The target is a helix-turn-helix domain protein from Phycisphaerae.

Target sequence: MQSETRLPESLSNSSDLRVWPARPAAFGELLTPIEAAQYLRLDEIDAHTPASAVRTLNYWRDKRQLKATKFARRVWYRRAELDRFMELKTEQ

Starting nanobody, numbered sequentially along the chain: EVQLVESGGGLVQAGGSLRLSCAASGSTFNYIGSGWYRQAPGKQRVVVASIIDDDYPDYSNSVKGRFTISRDNAKNTVYLQMNSLKPEDTAVYYCWLFELRRGTYWGQGTQVTVSS

A model of the two together, with the target as the first chain:
């Protein structure tokens, strides 16, 4: 029931600098773009709103560094792919 | 420990320019994002600019077209070129670095004062 659990605050201009939903206590296997951004800790970059963080994910997809899964006419990210991406970005 | 050192602040007249630098010291590390915040007296810290990797910048609306962020990976240094400065740009400017596994590190801040 979405009415009793607040949806993540919309990407509105009225509070867009730091409007992030609560971080999930546990992440599932298949994540929404906002959950994927939180999994990568992009919400800890104060410069990111949820919208700008999703654009950052799209930037990495366009560079072919991050793979998404399209399912039910929506973009999703597999947790395992995010783990692989993080290892690639931190291995040096 | 990683420490961030900002430099390049100072007093400048409106319409002038400054270039801020932020160098990481202490150890070499690979960071994914970096940027600048500013805080004016009595106000909350606000976003100025950020850059992902070294080629994906983003700016607040108040500085677009006037400020340019860049990163020199060889020197592990982030720059903020500030042109056409206005008195409302007066603030302490803080740089930050983000590592996917470690989170965000903050600098000590550098004062920028723009007189009319």

All structures and binding effects here are computed predictions, not experimental measurements.

## Variant 1: I32->A/Y56->F

The binder's I32, in CDR1, rests against the target's W60 and K89, while its Y56, in CDR2, lies on the target's Y59. After both swaps, the predicted interface is about as good as the starting one, so neither is kept.

A32 keeps W60 but loses K89, and F56 holds Y59 while reaching the target's R55. The tyrosine hydroxyl looks dispensable.

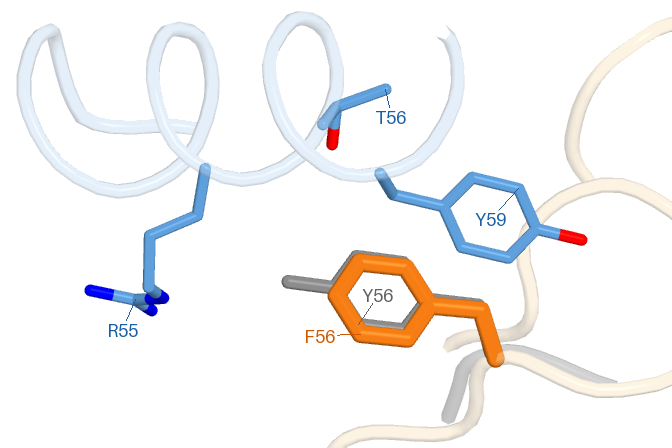
Y56->F beside the target's R55, T56 and Y59, with the old side chain gray, the new one orange and target residues blue. Each close-up shows one of several predicted models, with close polar atoms joined by dashes; the text goes by what most predictions agree on, which may be fewer bonds.

## Variant 2: N30->L/T104->E

The binder's N30 (CDR1) and T104 (CDR3) hydrogen-bond to the target's backbone at K89 and E44, respectively. Predicted binding is weaker than for the starting design.

No reliable pose emerges. Leucine's side chain cannot hydrogen-bond, and glutamate would bring negative charge near E44, so either could be responsible.

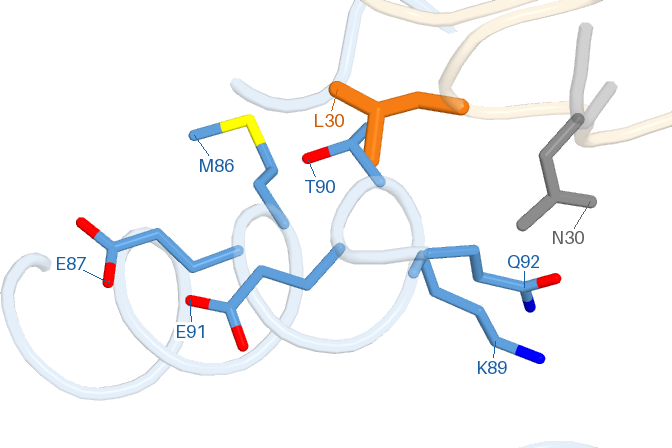
N30->L, overlaid on the earlier pose, near the target's K89, T90 and Q92.

## Variant 3: S50->P/F98->W

The binder's S50, in CDR2, only grazes the target's A47, while F98, in CDR3, sits against the target's R41 and I45. The short version: likely worse binding.

The variant's position on the target is uncertain. Proline may distort its strand, or tryptophan may be too bulky for the site.

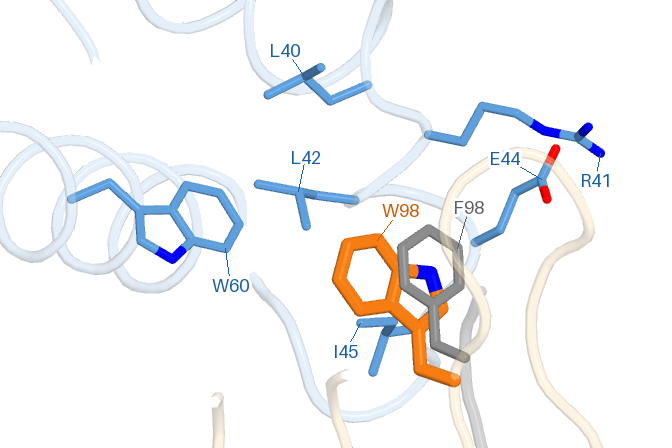
F98->W among the target's L40, R41, E44 and I45.

## Variant 4: D53->Y/R101->K

In CDR2, D53 hydrogen-bonds to the target's W60 and forms salt bridges with its K63 and K89. In CDR3, R101 touches and hydrogen-bonds to the target's T90. This variant is predicted to be a poorer binder.

Its pose is too uncertain to read. Lysine preserves arginine's charge, whereas tyrosine removes an acid from between two target lysines, making D53->Y the more natural suspect.

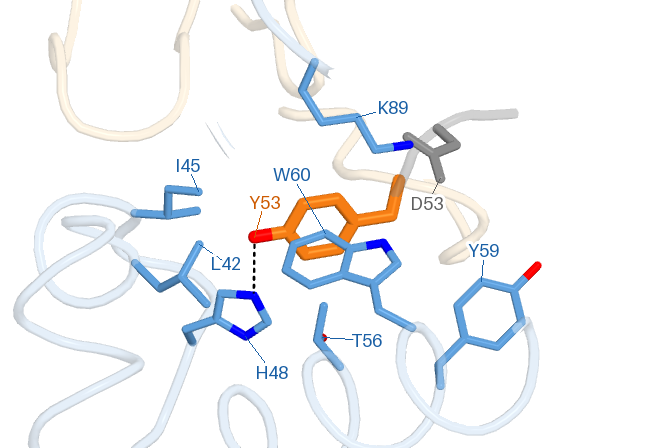
D53->Y with the target's Y59, W60 and K89.

## Variant 5: F98->I/R101->L

These CDR3 swaps replace the ring lying on the target's R41 and I45 and the arginine bonded to its T90. In the prediction, the binder may well hold the target less tightly, so the starting design stays.

Again there is no dependable pose. Losing a flat aromatic surface or a hydrogen-bond donor could each explain it.

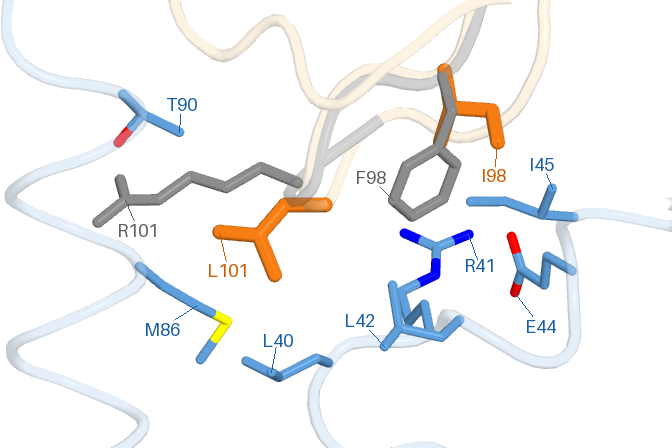
F98->I/R101->L, overlaid on the earlier pose, near the target's R41, I45, M86 and T90.

## Variant 6: I52->V/L100->F

The binder's I52, in CDR2, nestles against the target's T56, Y59 and W60. Its L100, in CDR3, meets the target's L40, M86 and K89. The predicted interface is far better, and this becomes the best design so far.

V52 keeps the same partners. F100 retains leucine's, adds the target's W60 and F85, and hydrogen-bonds through its backbone to the target's R41. The ring probably fills this largely hydrophobic patch more completely, though the valine may also contribute.

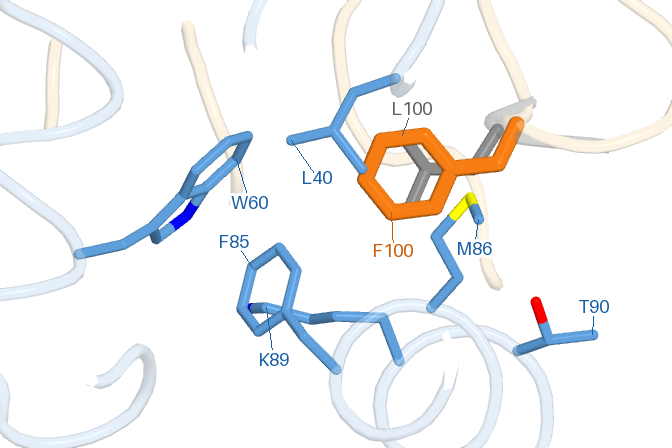
L100->F among the target's L40, W60, F85, M86 and K89.

## Variant 7: F29->T/Y56->N

F29, in CDR1, has no lasting contact with the target, while the binder's Y56 lies on the target's Y59. Predicted binding strength is lower than for the best design so far.

T29 also stays clear of the target, and N56 still touches Y59. The binder's D53 and D58 gain polar contacts, while its Y37 loses a hydrogen bond to the target's D46 backbone. These mixed shifts do not clearly explain the drop.

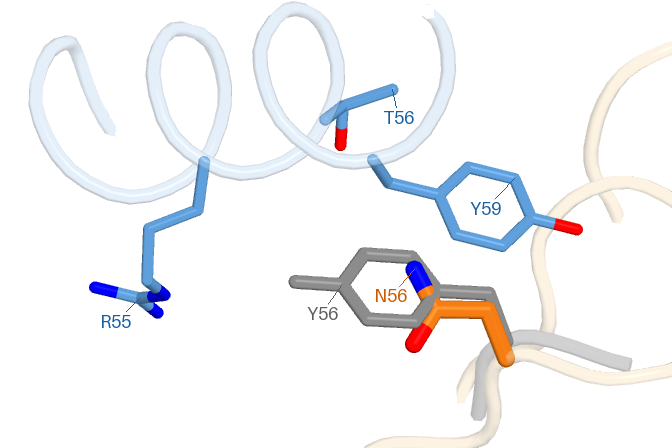
Y56->N beside the target's R55, T56 and Y59.

## Variant 8: F29->T/G33->M

Neither of these CDR1 residues touches the target consistently. The prediction, in short, is better binding, and both swaps are carried forward.

T29 remains out of contact, but M33 reaches the target's I45 and H48, supplying a flexible nonpolar side chain where glycine had none. That plausibly outweighs the links lost from the binder's Y37, D53 and F100 to the target's D46, K63 and W60, respectively.

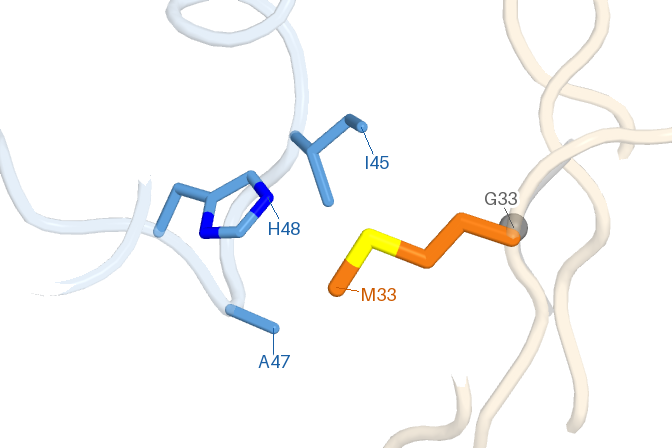
G33->M with the target's I45, A47 and H48.

## Variant 9: F100->L/T104->P

The binder's F100 sits among the target's L40, F85, M86 and K89, with its backbone bonded to R41. Its T104 now just brushes the target's E44. The variant is modelled as a weaker binder than the best design so far.

P104 settles against E44, but L100 loses F85 and the R41 bond. This fits a preference for the larger ring, although proline could also be straining CDR3.

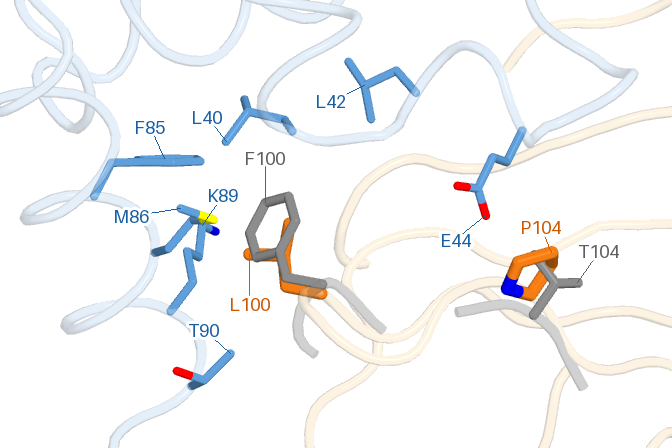
F100->L/T104->P near the target's L40, E44, F85 and M86.

## Variant 10: S34->G/Y56->N

S34, in CDR1, makes no regular target contact, and the binder's Y56 still leans on the target's Y59. The binder is expected to hold the target much as before, and the swaps are not kept.

G34 touches nothing consistently, N56 keeps Y59, and the neighboring M33 gains the target's L42 and W60. Asparagine at 56 is apparently tolerable here, so variant 7's loss may depend on context.

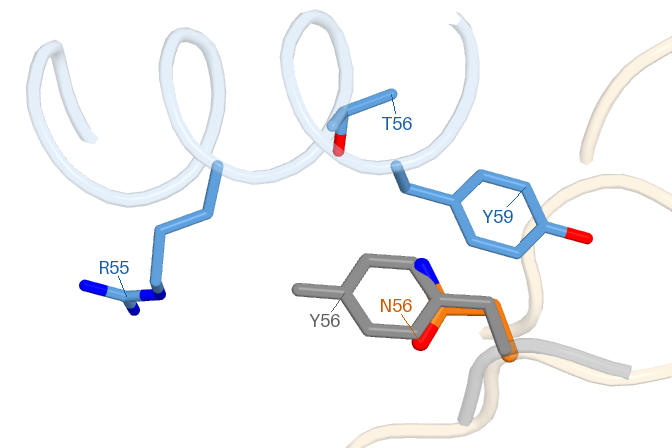
Y56->N next to the target's R55, T56 and Y59.

## Variant 11: D53->Q/F98->I

The binder's D53 hydrogen-bonds to the target's W60 and pairs with its K89, while F98 covers the target's R41 and I45. The predicted interface is far worse than that of the best design so far.

No trustworthy pose is found. Glutamine cannot form a salt bridge, and isoleucine lacks the ring's broad face. Both positions have featured in earlier losses, though never alone.

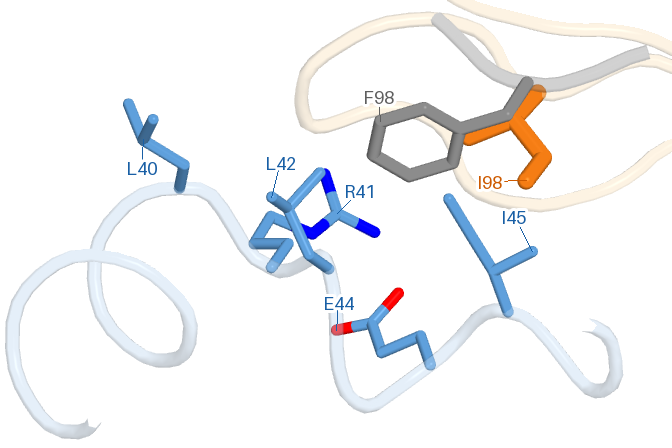
F98->I, overlaid on the earlier pose, near the target's L40, R41 and I45.

## Variant 12: I32->Y/F98->Y

The binder's I32 contacts the target's W60 and K89, and F98 contacts the target's R41 and I45. Predicted binding is much weaker than for the best design so far.

Y32 keeps only W60. Y98 keeps I45 and hydrogen-bonds to the target's L40 backbone, but leaves R41. The binder's F100 and R101 also lose their backbone bonds to R41. The added hydroxyl may pull CDR3 out of place, or the bulk at 32 may crowd the interface.

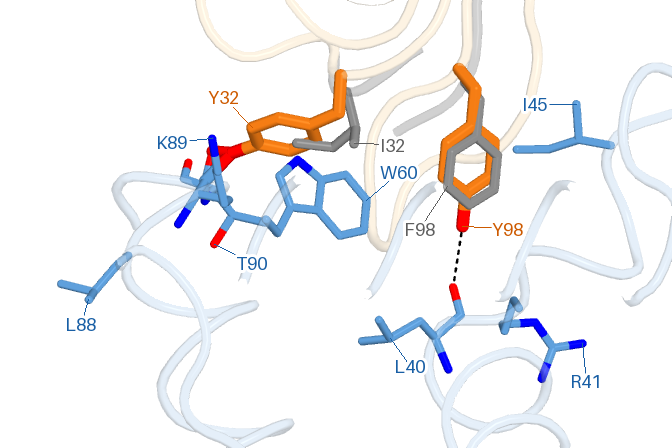
I32->Y/F98->Y among the target's L40, R41, I45, W60 and K89.

## Variant 13: Y56->F/R102->T

The binder's Y56 rests on the target's Y59, and R102, in CDR3, only skims the target's R41. The short version: likely no change, so the best design so far stands.

F56 and T102 make the same contacts as their predecessors. Neither the hydroxyl at 56 nor the charge at 102 appears to matter much.

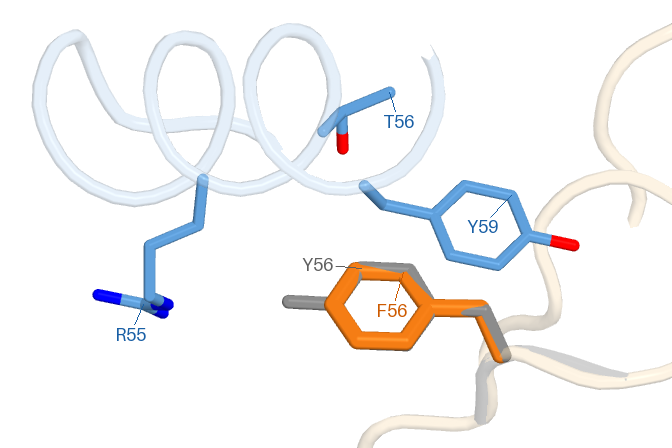
Y56->F alongside the target's R55, T56 and Y59.

## Variant 14: S50->Y/Y56->G

Within CDR2, S50 lightly touches the target's A47, and Y56 lies against the target's Y59. This variant is predicted to bind less well than the best design so far.

Y50 reaches the target's H48, and the binder's Y37 gains bonds to the target's D46 and A47 backbone, but G56 hardly meets Y59. Stripping that side chain may cost more than the new contacts repay, or tyrosine may fit poorly at 50.

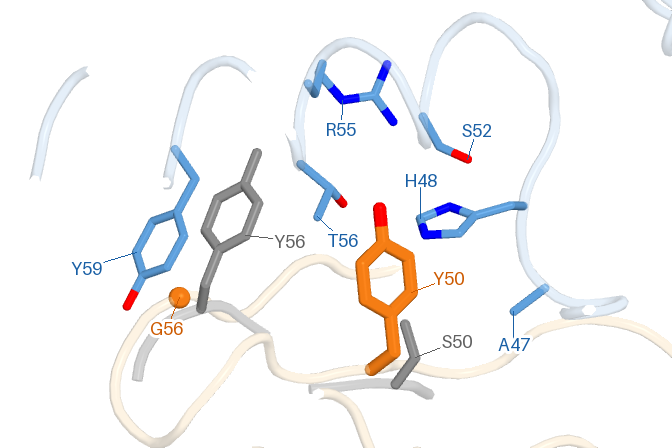
S50->Y/Y56->G near the target's A47, H48 and Y59.

## Variant 15: I32->L/F100->V

The binder's I32 touches the target's W60 and K89, while F100 spans the target's L40, F85, M86 and K89. The modelled binder may well grip less tightly than the best design so far.

L32 keeps both partners. V100 retains the backbone bond to the target's R41, but its side chain reaches only M86. Valine is probably too short for this patch.

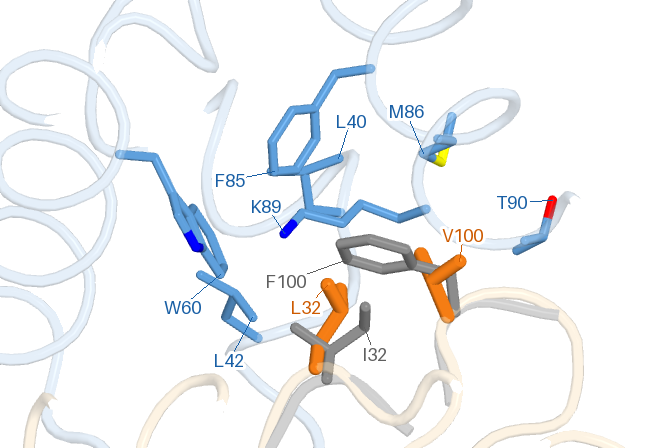
I32->L/F100->V among the target's L40, W60, F85, M86 and K89.

## Variant 16: I32->A/E99->I

The binder's I32 lies against the target's W60 and K89, and E99, in CDR3, has no stable target contact. The predicted interface is better than that of the best design so far, and both swaps are kept.

A32 only grazes W60, and I99 only grazes the target's T90. The binder's N30 gains T90, while its Y37 and D53 recover their links to the target's D46 and K63. F100 loses its bond to the target's R41. The swapped residues' own contacts explain little, so the benefit may be indirect, perhaps through how the loops settle.

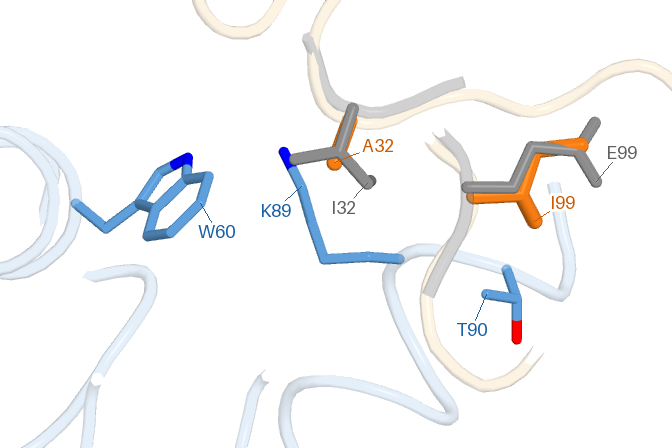
I32->A/E99->I near the target's W60, K89 and T90.

## What this target wants

Variant 16 is the best design overall, carrying F29->T/I32->A/G33->M/I52->V/E99->I/L100->F. It has a confidently modelled interface and is predicted to bind far better than the starting nanobody.

Final sequence: EVQLVESGGGLVQAGGSLRLSCAASGSTTNYAMSGWYRQAPGKQRVVVASIVDDDYPDYSNSVKGRFTISRDNAKNTVYLQMNSLKPEDTAVYYCWLFIFRRGTYWGQGTQVTVSS

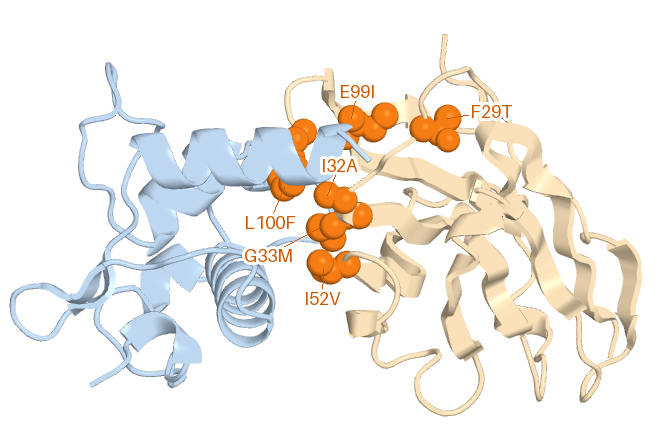
The final complex, with the target pale blue, the binder pale orange and side chains that differ from the start as orange spheres.

The predictions favor nonpolar coverage, although paired swaps leave each position's share uncertain. Phenylalanine at binder position 100 covers the target's L40, W60, F85, M86 and K89. The target's I45 is met by the binder's M33, W96 and F98, and its T56, Y59 and W60 by V52.

Around that packing, the favored design keeps its polar anchors. The binder's acidic D53 and D55 face the target's K63, with D53 also reaching W60 and K89. The binder's N30 and Y37 hydrogen-bond to target backbone, and its R101 pairs with the target's D83.

Binder position 32 can be as small as alanine, and 56 can accept phenylalanine or, in one setting, asparagine. The predictions argue against shrinking F100, neutralizing D53 or replacing F98, even with another aromatic residue. Variants that changed N30, S50 or R101, or cut 56 back to glycine, were also predicted to bind worse.